User: The target is V-type sodium ATPase subunit G from Bacillota.

Target sequence: MYKAAVIGRHDDILAYKAVGLTAYNIEEAEFKDIVKILEKQQYAVIFVTEEIYEQNSEAIDKYTDQVLPAFIAIPGMKGTTGIGMMNIRKCTERAIGADINITE

Starting minibinder: SAKETVEKQKALVAGLTNGLPREEAIRMMRELDLSQDTIDEVVKTNEPYFGIPGQPSPQFVIDLAKNIKILLLGMKDFIDDVVNN

All structures and binding effects here are computed predictions, not measurements.

Does phenylalanine in place of the binder's Pro56 improve binding?

Reply: No, predicted binding is far worse. Pro56 sits in a loop, grazing the target's Gly76, Met77 and Gly79. With phenylalanine, the candidate has no reliable bound pose. A large hydrophobic ring may be ill suited to this edge of the interface.

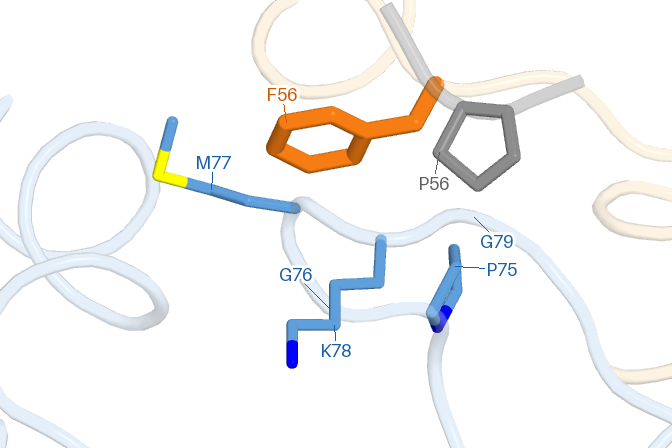
Phenylalanine in place of Pro56 near target Gly76, Met77 and Gly79, with the old side chain gray, the new one orange and target residues blue. Dashes in these pictures mark polar contacts in a single prediction; only those that persist from model to model count as bonds in the text.

User: How would histidine in place of Asn18 change the interaction?

Reply: It would be expected to weaken it. Asn18, in the binder's first helix, lightly touches target Gly84 and Met85. Histidine leaves the binding mode uncertain, perhaps because its ring fits less easily than the smaller amide.

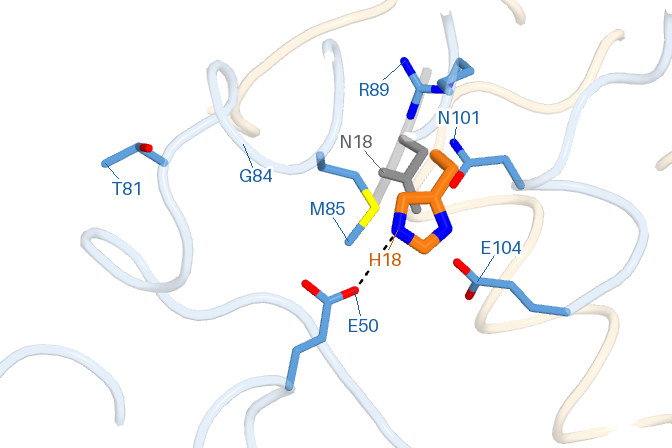
Histidine in place of Asn18, near target Gly84 and Met85.

User: Is glycine in place of Asp33 predicted to strengthen or weaken binding?

Reply: To weaken it greatly. This binder loop residue has no stable target contact, so contacts don't explain why the candidate lacks a dependable pose. Glycine might make the loop too flexible.

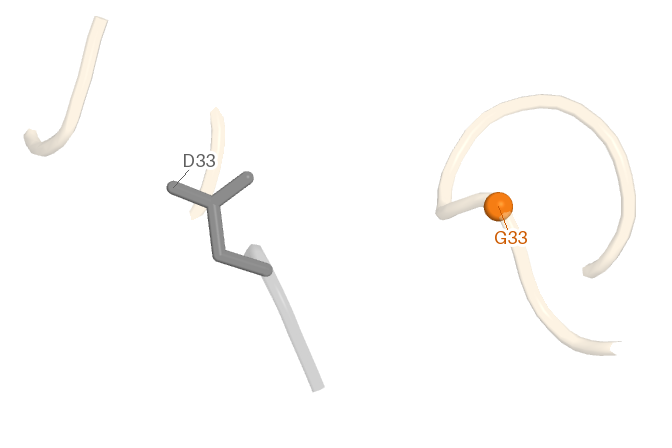
Glycine in place of Asp33, overlaid on the earlier pose, with no target residue close enough to draw.

User: Would tryptophan in place of Ile68 count as affinity maturation?

Reply: No, it sharply erodes predicted affinity. Ile68, in the binder's fourth helix, nestles against target Tyr16 and Phe47. With tryptophan, no convincing complex emerges. That aromatic patch probably has room for a branched aliphatic side chain but not a double ring.

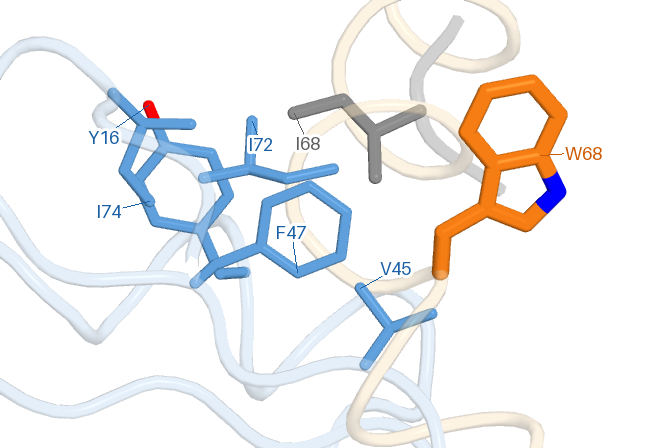
Tryptophan in place of Ile68, overlaid on the earlier pose, near target Tyr16 and Phe47.

User: Does phenylalanine in place of Lys76 make the binder hold on better?

Reply: No, modelled binding falls steeply. Lys76, also in the fourth helix, just brushes target Tyr2. Phenylalanine could in principle stack on that tyrosine, but the candidate cannot be placed with confidence. A flexible, charged side chain may suit this spot better.

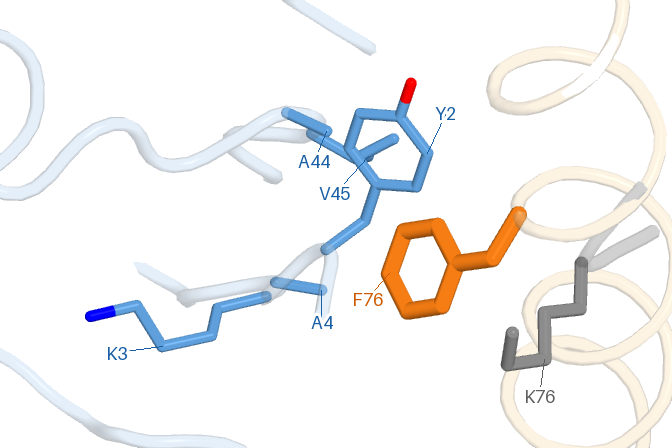
Phenylalanine in place of Lys76, near target Tyr2, Ala4 and Val45.

User: How would arginine in place of Glu31 affect the interaction?

Reply: It would weaken it greatly, by prediction. Glu31, in the binder's second helix, makes no lasting target contact, and reversing its charge leaves no trustworthy pose. The contacts offer no explanation.

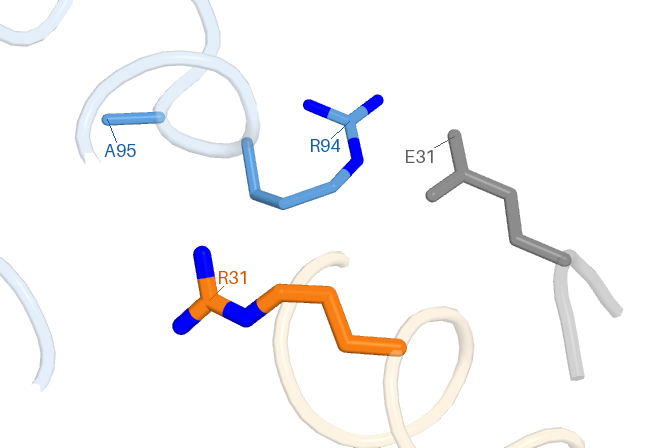
Arginine in place of Glu31, overlaid on the earlier pose, near target Arg94 and Ala95.

User: Is alanine in place of Glu31 expected to strengthen or weaken binding?

Reply: It is expected to weaken it severely, again with no settled pose. Since both a small neutral residue and a long positive one fare badly, losing glutamate may be the problem, possibly through the binder's fold or longer-range electrostatics.

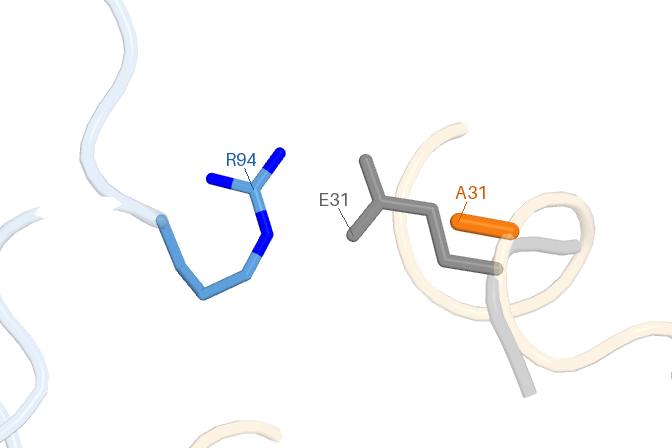
Alanine in place of Glu31, overlaid on the earlier pose, near target Arg94.

User: Would leucine in place of Thr17 be an affinity-maturing mutation?

Reply: No, computed affinity drops a long way, and the starting design remains the running best. Thr17, in the first helix, rests against target Pro75, whereas the leucine candidate has no clear placement. The longer side chain may crowd that contact.

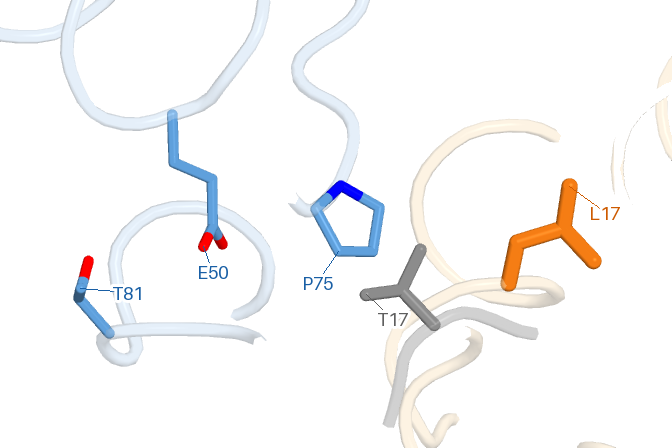
Leucine in place of Thr17, near target Glu50, Pro75 and Thr81.

User: Does lysine in place of Pro56 improve binding?

Reply: Yes, predicted binding goes up, and this candidate becomes the running best. Proline grazes target Gly76, Met77 and Gly79, while lysine skims Met77, Lys78, Gly79 and Thr80. Such light contacts don't establish a cause, but lysine may relax the loop while staying comfortable in water.

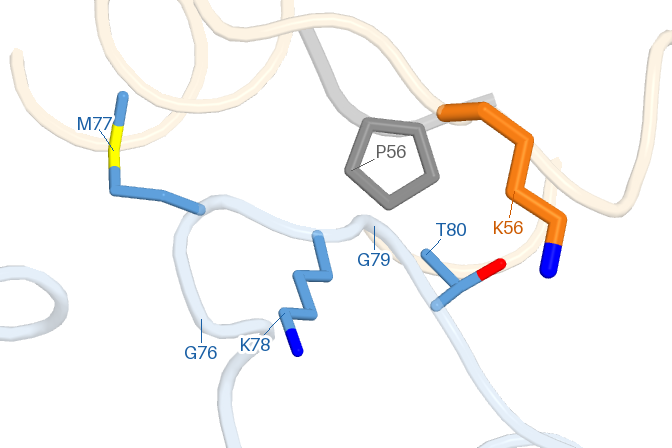
Lysine in place of Pro56, beside the target stretch from Gly76 to Thr80.

User: With Lys56 kept, how would phenylalanine in place of Ile79 change the interaction?

Reply: It would strengthen it greatly in the model, so the mutation joins the running best. Ile79, in the fourth helix, leans on target Tyr2; phenylalanine keeps that contact and also reaches Val45 and Leu68, plausibly filling a hydrophobic patch more completely. Next door, binder Asp80 gains contact with target Met1 and a hydrogen bond to the Tyr2 backbone, although binder Thr17 loses contact with target Thr80.

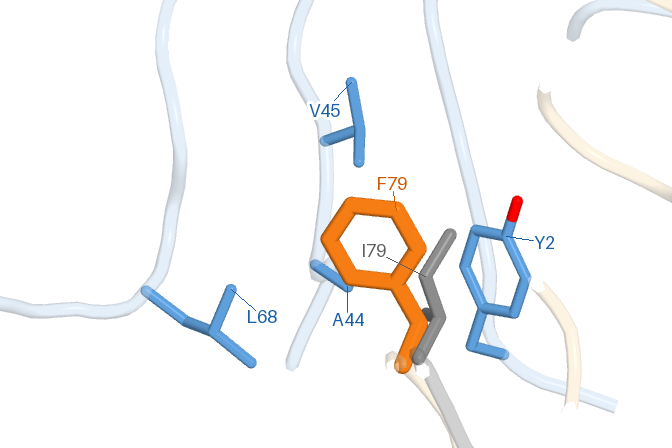
Phenylalanine in place of Ile79, near target Tyr2, Val45 and Leu68.

User: Is proline in place of Asp80 predicted to strengthen or weaken binding?

Reply: To weaken it. Proline gives up aspartate's contact with target Met1 and its hydrogen bond to Tyr2, which it only grazes. The binder shifts: its Val82 meets target Tyr2, but its Ala2 and Leu72 come away from target Val67 and Phe47 respectively, and its Lys3 loses a hydrogen bond to the target's Thr64 backbone. Proline may also distort the fourth helix.

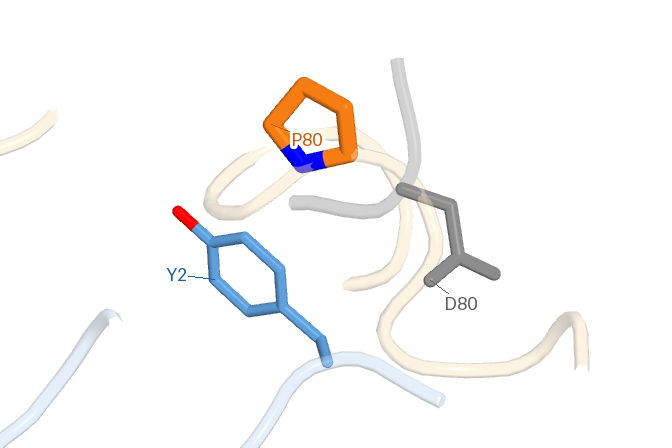
Proline in place of Asp80 near target Tyr2, with the old binder overlaid on the new pose.

User: Would leucine in place of Lys56 mature affinity?

Reply: No, it heavily erodes predicted affinity. In the running best, Lys56 only brushes target Gly79 and Thr80, yet leucine leaves the pose unresolved. Together with the phenylalanine result, this suggests that the loop position tolerates bulky hydrophobic side chains poorly, and that removing proline is not enough.

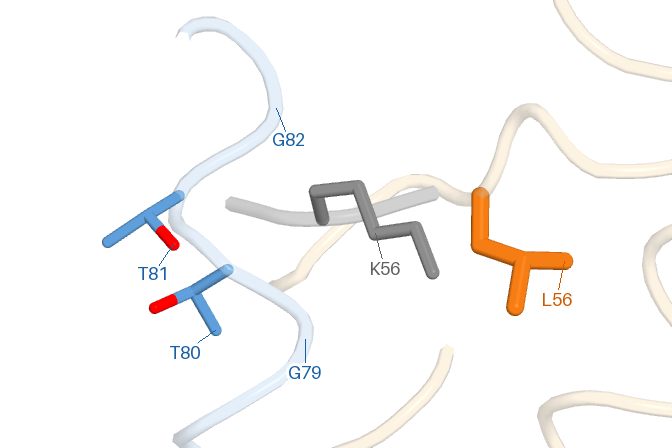
Leucine in place of Lys56, overlaid on the earlier pose, near target Gly79 and Thr80.

User: Does leucine in place of Ser57 give better binding?

Reply: No, computed binding is much worse. Ser57, in the same binder loop, has no consistent target contact, and the leucine candidate finds no reliable pose. Contacts don't account for this, though a small polar residue may help shape the turn into the fourth helix.

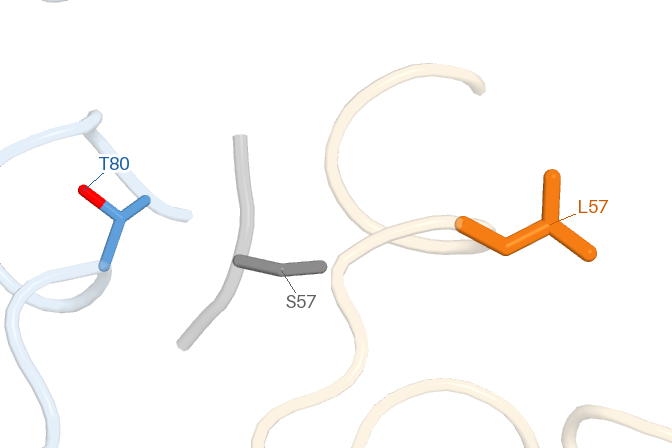
Leucine in place of Ser57, overlaid on the earlier pose, near target Thr80.

User: How would phenylalanine in place of Gln9 alter the interaction?

Reply: It would be expected to strengthen it greatly, and the mutation is carried forward with Lys56 and Phe79. Gln9, in the first helix, scarcely reaches target Ile72, whereas phenylalanine presses against it, probably a better match for that nonpolar side chain. The pose also shifts, bringing binder Pro58 onto target Ile88 and taking binder Ala2 off target Val67.

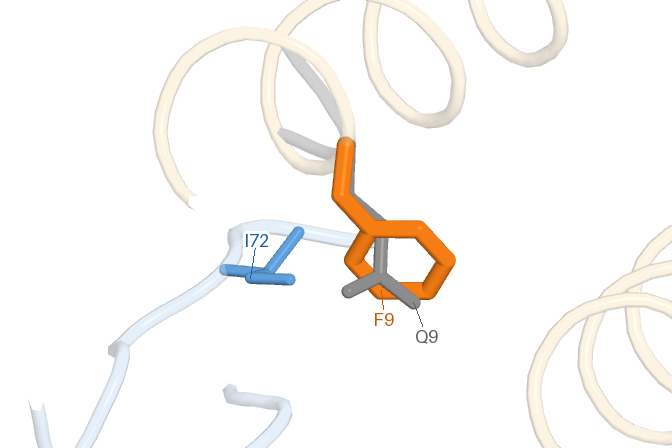
Phenylalanine in place of Gln9 near target Ile72, with the old binder overlaid on the new pose.

User: Is tyrosine in place of Val83 predicted to strengthen or weaken binding?

Reply: It is predicted to weaken it. Val83, near the end of the fourth helix, lightly touches target Tyr2, Gln42, Ala44 and Leu68. Tyrosine lies against Gln42, but this firmer contact brings no benefit. Perhaps the large ring is a poor trade for a compact residue beside a largely nonpolar patch.

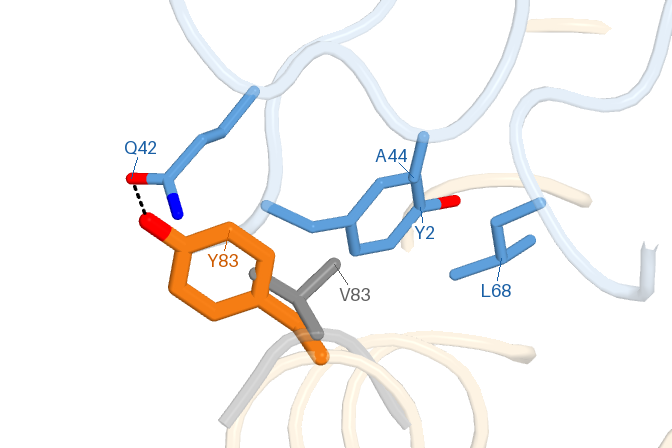
Tyrosine in place of Val83, near target Tyr2, Gln42, Ala44 and Leu68.

User: Would glutamate in place of Asp80 be considered affinity maturation?

Reply: No, predicted affinity stays about flat, so the running best keeps Asp80. Aspartate contacts target Met1 and hydrogen-bonds to the Tyr2 backbone; glutamate lies against both residues and bonds to both backbones. The cost of ordering a longer side chain may offset the added contacts.

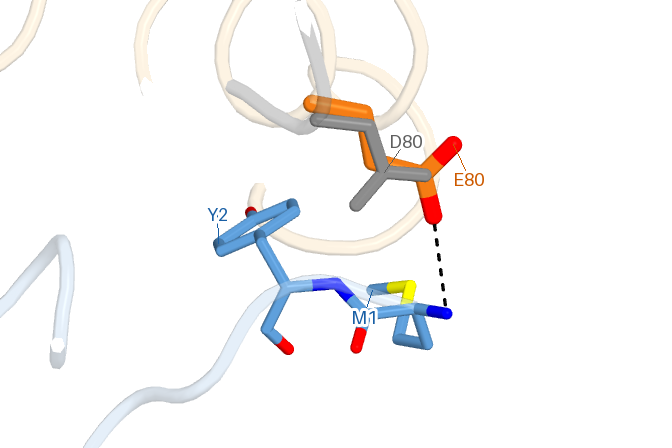
Glutamate in place of Asp80, near target Met1 and Tyr2.

User: Which design is best overall?

Reply: The one carrying Phe9, Lys56 and Phe79. It is predicted to bind far better than the start, with a confidently modelled interface.

Its sequence: SAKETVEKFKALVAGLTNGLPREEAIRMMRELDLSQDTIDEVVKTNEPYFGIPGQKSPQFVIDLAKNIKILLLGMKDFFDDVVNN

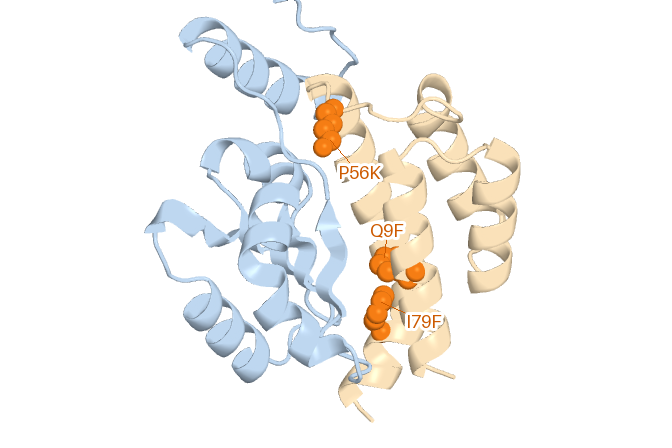
The whole final complex, with the target pale blue, the binder pale orange and the mutated side chains Phe9, Lys56 and Phe79 as orange spheres.

User: What does this target want from a binder?

Reply: The predictions favor a largely hydrophobic face built from two helices. On the binder's first helix, Phe9, Lys10 and Val13 gather around target Ile72, while the small Thr17 meets target Pro75. On the fourth, Ala65 and Ile68 cover target Tyr16, Ile68 and Leu72 meet target Phe47, and Phe79 spans target Tyr2, Val45 and Leu68. Binder Lys3 and Asp80 add hydrogen bonds to the target's backbone.

Phenylalanine is favored at binder positions 9 and 79, where it reaches nonpolar surface, along with lysine at 56 and either acidic residue at 80. Bulk alone is not rewarded: the predictions go against the larger residues tried at 17, 18, 68 and 83, bulky hydrophobics at 56, 57 and 76, and proline at 80. They also favor keeping Glu31 and Asp33, even though neither steadily touches the target.